# A minibinder against a universal stress protein

The surface covered by this binder was an exposed β-strand near the target's C-terminus, the helices beside it and a stretch near the N-terminus. The target was a universal stress protein from Nocardia tengchongensis, and the binder had 64 residues, with one strand and two helices. All structures and binding effects described here were computational predictions rather than measurements.

Target sequence: MLTIATQTPPHHRLYGTDLRGLHPDIDHAARAAATARSPIVVGTSGSPASLAAIDRAATLAALSGARLAIGCAYSPNRPADPAVDVLKSEAHLLFGCADADEILDAAHRQASRCGASEITCHPLEGSPTAALLRLAADTRAQLLVLGNTGDDTGNWLLRRIRRVLATTATDAIRQAPIDVLIVNKH

Starting binder: DKEEIRFYFQGDNPESFKFLYLLLIELKREIIENNDDDEEDIKSFEEMARAVIERYSEFVKRNR

In the starting model, the binder's strand paired with the target's through backbone hydrogen bonds to Val180, Ile182 and Asn184, while its first helix lay against target residues including Ile26, Leu63 and Ser64. Each mutant was built on, and compared with, the baseline, meaning the best design up to that point.

## E3D/E15I/E39H

E3D/E15I/E39H was predicted to weaken binding greatly. Binder Glu3 had formed a salt bridge with target Arg56 and packed against Val183, whereas Glu15 and Glu39 only grazed the target. Aspartate may be too short for that bridge, but the mutant could not be placed reliably, so the cause stayed uncertain.

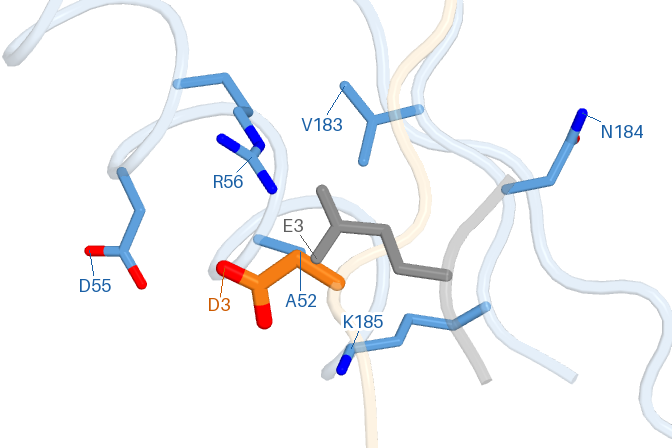
E3D laid onto the earlier pose, with the old side chain gray, the new one orange, and target residues including Arg56 and Val183 blue. In every panel, a dashed line is a polar contact in that particular model; the text goes by what most predictions agree on, which may be fewer bonds.

## Y8M/K43L

In mutant Y8M/K43L, predicted binding was diminished. Binder Met8 kept the backbone bond to target Val180 and the packing against Ile182, but lost tyrosine's contacts with Met1 and Ile173. Leu43 gave up lysine's contact with target Gln7. A flexible methionine may fill this site less well than a ring.

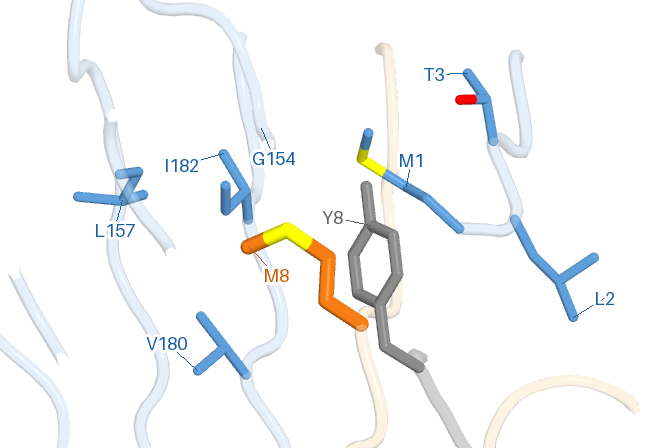
Y8M near target Met1, Gly154, Val180 and Ile182.

## E3R/F9A

E3R/F9A was likely to be highly detrimental relative to the baseline. No dependable pose emerged. Binder Arg3 would put a positive charge beside target Arg56, and Ala9 removed the ring that had rested on target Leu2. Either could have mattered.

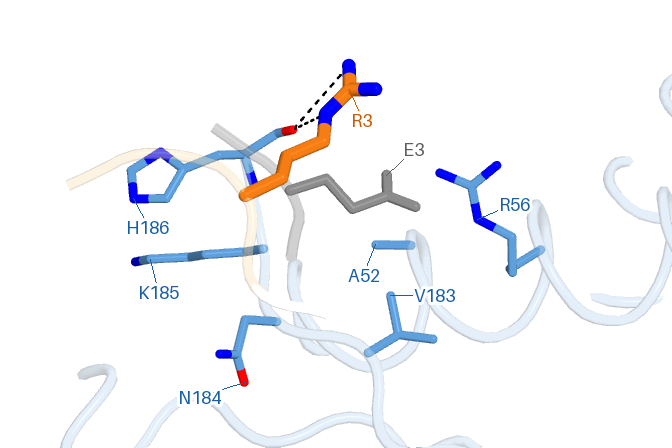
E3R near target Arg56 and Val183.

## F9I/L22M/F45L

F9I/L22M/F45L had essentially no effect on predicted binding. Binder Met22 packed against target Leu63 and Ser64 as leucine had. Ile9 lost target Leu2, and Leu45 lost Thr17 and Leu19. Those ring contacts seemed dispensable, although new contacts with target Thr153 may have compensated.

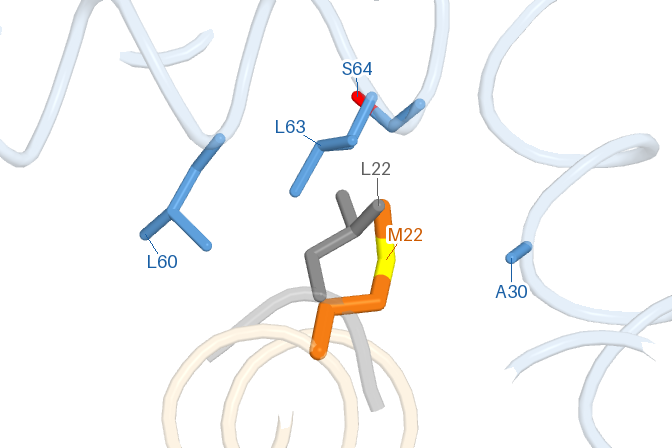
L22M near target Leu63 and Ser64, with the old binder laid onto the new pose.

## F9W/Q10R

Mutant F9W/Q10R showed enhanced binding in the model. Binder Trp9 left target Leu2 and only brushed Asp179. Arg10 kept the backbone bond to Asp179 and packed against target Pro177 and Ile178, giving up glutamine's bond to Ile173. Its long side chain may suit this loop, though neither mutation was tested alone. Both entered the baseline.

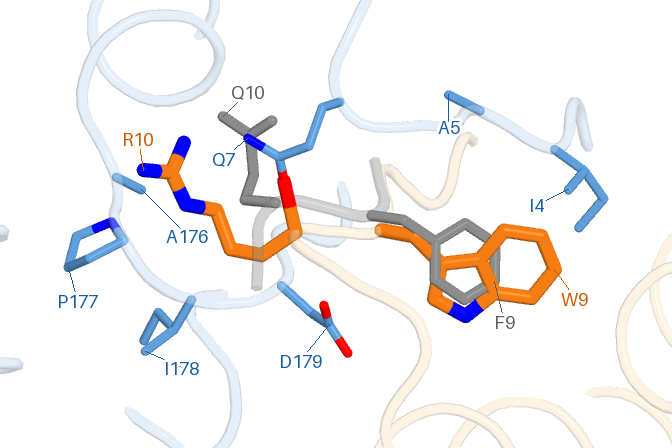
Q10R and F9W near target Pro177, Ile178 and Asp179.

## D1Q/R6E/R29K

D1Q/R6E/R29K was expected to be beneficial for binding. Binder Gln1 hardly reached the target, position 29 had no stable contact before or after, and Glu6 retained the backbone bond to target Ile182. Glutamate might suit the nearby target arginines better, but the contacts offered no clear explanation. All three were carried forward.

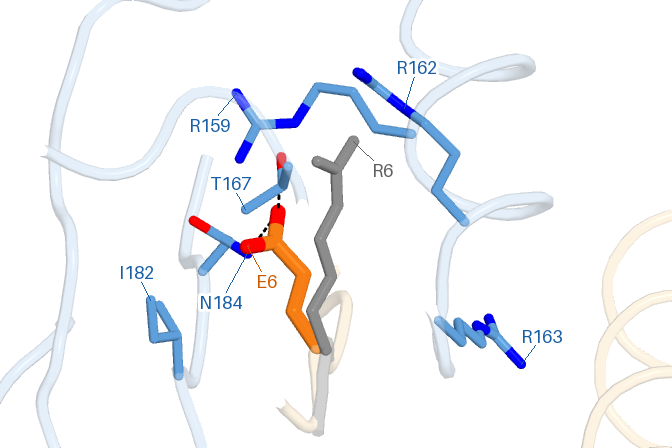
R6E near target Arg159, Arg162, Arg163 and Ile182, with the old binder laid onto the new pose.

## Y21W/L23F/I53V

Y21W/L23F/I53V sharply weakened predicted binding. Binder Trp21 moved from target Leu19 and Leu22 to Ile26 and Ala30, Phe23 pressed on Arg56, and Val53 traded Leu22 for His23 and Ile26. The two larger rings may have disturbed the seating of the first helix.

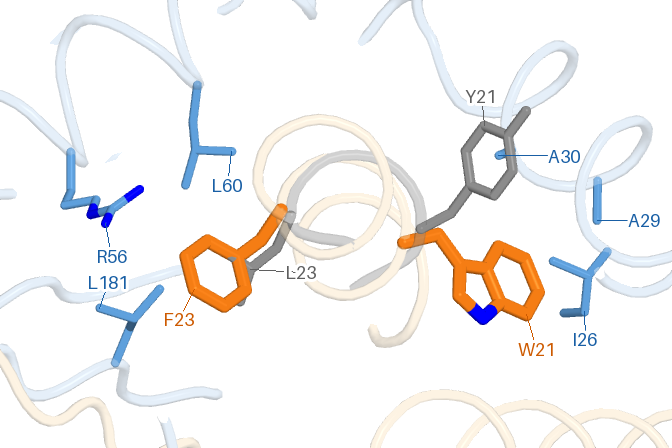
Y21W and L23F near target Ile26, Ala30 and Arg56, with the old binder laid onto the new pose.

## R10Q/F45V

With R10Q/F45V, modelled binding was reduced. Binder Gln10 regained its bond to target Ile173, but lost arginine's packing on Pro177 and its bonds to the backbone of Arg174 and Ala176. This supported a preference for arginine, although Val45 also lost phenylalanine's contact with target Leu14.

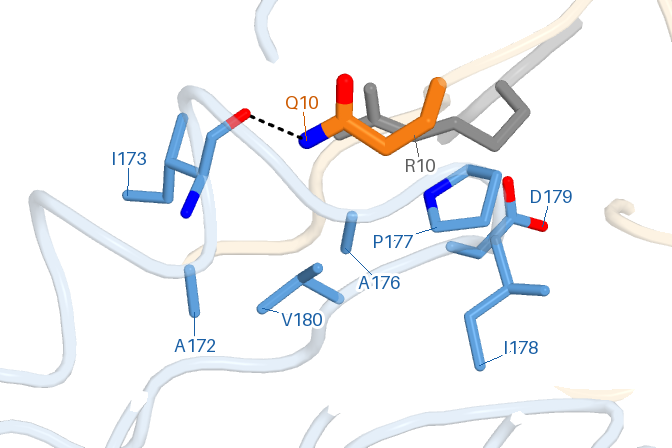
R10Q near target Ile173, Ala176, Pro177 and Asp179.

## D37I/Y56L

D37I/Y56L was likely to be detrimental to binding. Binder Tyr56 had spanned target Leu22, His23 and Ile26, whereas leucine reached only Ile26. Ile37 lost aspartate's faint contacts with target Pro10 and His11. Reduced coverage by the second helix was a plausible cause.

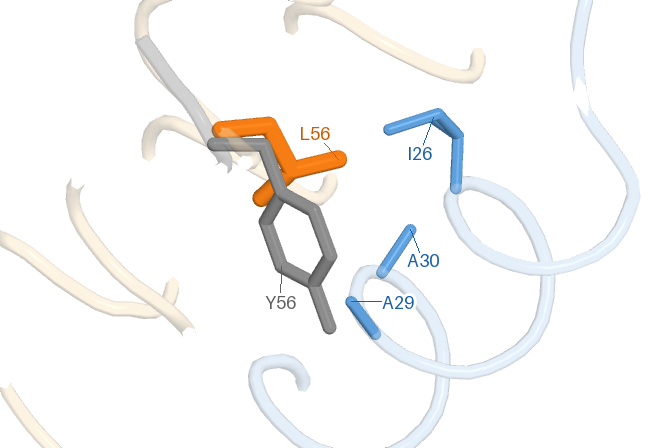
Y56L near target Ile26, with the old binder laid onto the new pose.

## I5D/D37I

I5D/D37I was computed to weaken binding severely, and gave no trustworthy pose. Binder Ile5 had packed against target Arg56, while Asp37 was peripheral. Aspartate forms strands poorly and is costly to bury. The previous mutant also carried D37I and lost less, which cast suspicion on I5D.

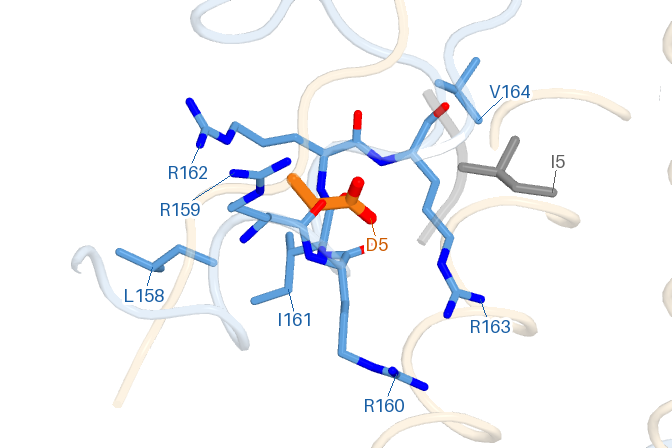
I5D laid onto the earlier pose, with target residues Leu158 to Val164 drawn.

## F7V/E30D

Mutant F7V/E30D had diminished predicted binding. Binder Phe7 had packed against target Leu143, Asp179 and Leu181, but valine only skimmed Val180 and Leu181. Asp30 preserved the salt bridge with target Arg56, so an underfilled hydrophobic site seemed the likelier cause.

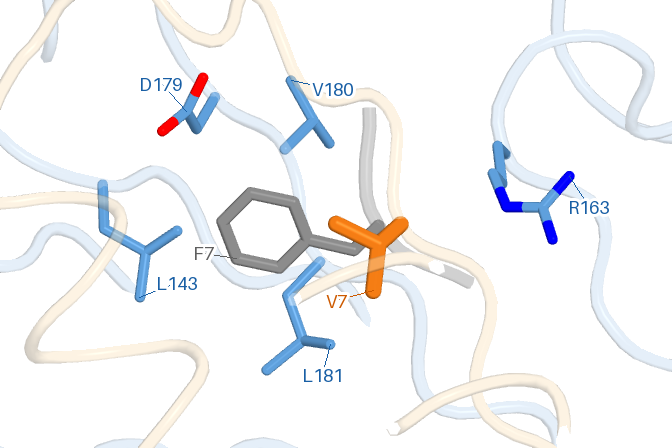
F7V near target Leu143, Asp179 and Leu181.

## E3M/D41E

E3M/D41E was expected to be strongly detrimental. Two salt bridges disappeared, one from binder position 3 to target Arg56 and one from position 41 to target Arg160. Methionine has no charge to offer, and the longer Glu41 found no lasting partner. Binder Lys2 also lost its backbone bond to target His186.

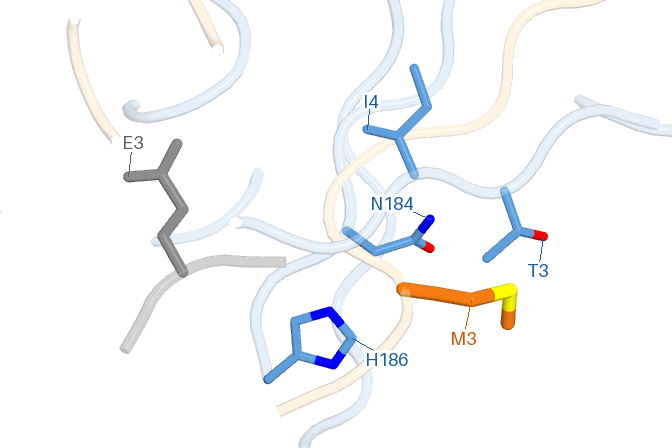
E3M near target Asn184 and His186, with the old binder laid onto the new pose.

## E3Y/F7T/P14E

E3Y/F7T/P14E greatly weakened binding in the prediction. Binder Tyr3 packed against target Ala52 and Val183 to Lys185, but could not replace the salt bridge. Thr7 lost phenylalanine's packing, and position 14 stayed clear of the target. The new packing apparently failed to offset those losses.

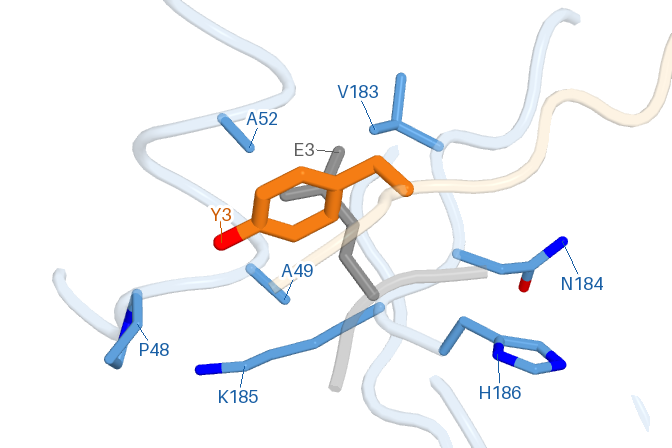
E3Y near target Ala52, Val183, Asn184 and Lys185.

## M48I/I53L

In mutant M48I/I53L, computed binding fell steeply. Binder position 48 switched from target Val164 to Ile4, while Leu53 kept target Leu22 and added Leu19. These contacts did not explain so large a loss. Altered branching may have displaced the helices, since binder Ile32 and Glu46 lost their contacts with target Tyr15 and Arg13.

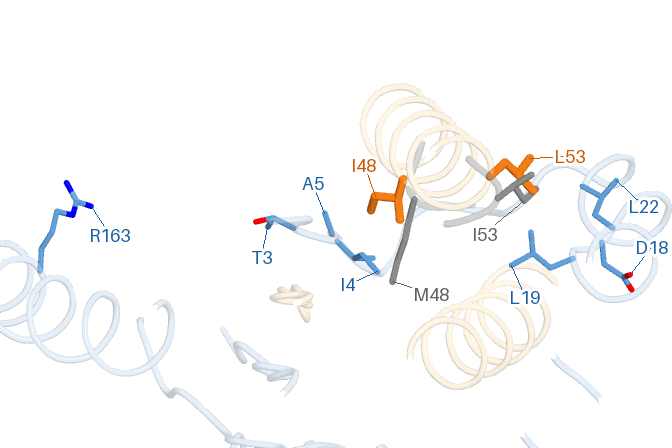
M48I and I53L near target Ile4, Leu19 and Leu22.

## Y8A/I31A

Y8A/I31A was likely to be very unfavorable for binding. Binder Ala8 kept the backbone bond to target Val180 but lost all of tyrosine's packing, including that on Ala166, Ala169, Arg174 and Ile182. Ala31 no longer reached target Leu14. Strand pairing appeared to need support from buried side chains.

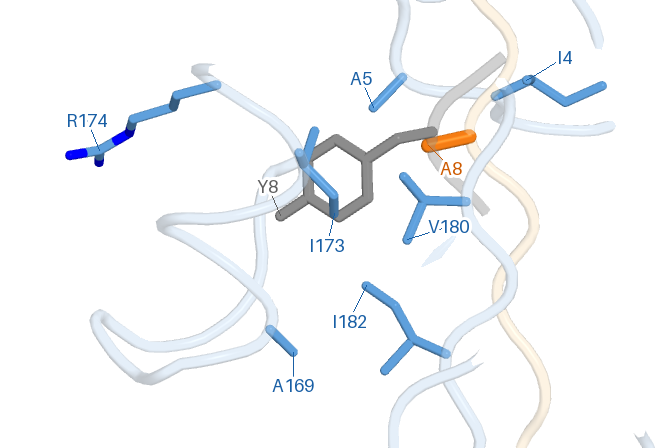
Y8A near target Ala169, Arg174, Val180 and Ile182.

## L20R/S57K

L20R/S57K was predicted to improve binding greatly. Binder Leu20 had made no stable contact, whereas Arg20 formed a salt bridge with target Asp179, which lost its hydrogen bond to binder Ser16. Position 57 remained off the interface. The new charge pair was the most plausible cause, though the pose also shifted and S57K was not tested separately. Both joined the baseline.

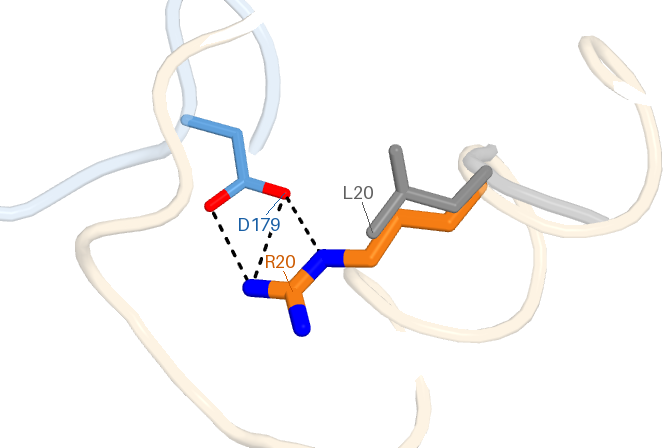
L20R near target Asp179, with the old binder laid onto the new pose.

## K18N/K28N

In mutant K18N/K28N, predicted binding was preserved. Binder Asn18 packed against target Ala30 in place of Ala33 and Ala36. Asn28 gave up lysine's salt bridge with target Asp27 but bonded to the backbone of Gly16 and Thr17. The exchanges seemed to balance, and the baseline was left unchanged.

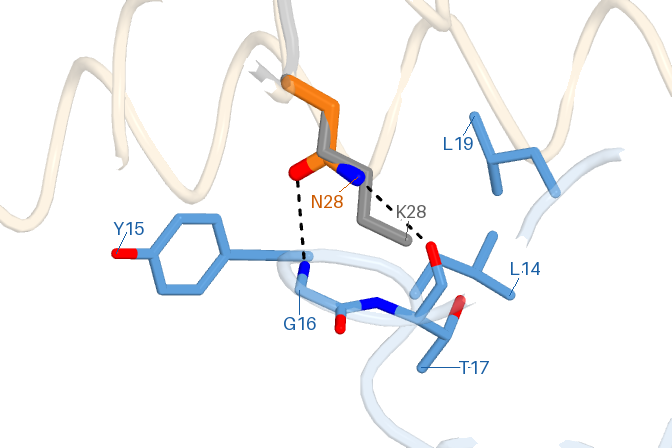
K28N near target Gly16 and Thr17, with the old binder laid onto the new pose.

## The resulting design

The best design was the L20R/S57K mutant, which carried D1Q/R6E/F9W/Q10R/L20R/R29K/S57K relative to the start. Its predicted binding was far better than the starting binder's, and its interface was modelled with confidence.

Final binder: QKEEIEFYWRGDNPESFKFRYLLLIELKKEIIENNDDDEEDIKSFEEMARAVIERYKEFVKRNR

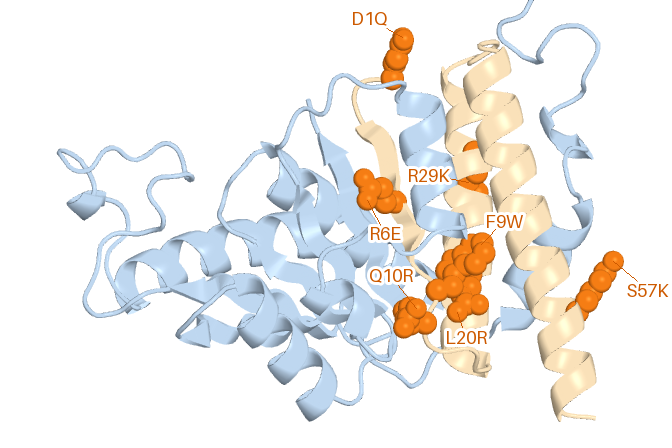
The final complex, with the target pale blue, the binder pale orange and the side chains that differ from the start as orange spheres.

## What this target wants from a binder

The predictions favored a binder strand paired with the target's C-terminal strand and supported by large nonpolar side chains: Ile5 and Phe7 against target Leu181, Phe7 also against Leu143, and Tyr8 against Ile182. They favored complementary charges around it, with binder Glu3 and an acidic residue at position 30 facing target Arg56, Arg20 facing Asp179, and Arg10 along the loop at Ile178.

On the binder's helices, leucine or methionine suited position 22 against target Leu63, while positions 18 and 28 tolerated asparagine. Predicted binding fell in mutants that replaced Glu3, put aspartate at position 5, removed the rings at 7, 8 or 56, enlarged positions 21 and 23, or reshaped 48 and 53. These were the changes to avoid, with the caution that every mutation was judged in combination with others.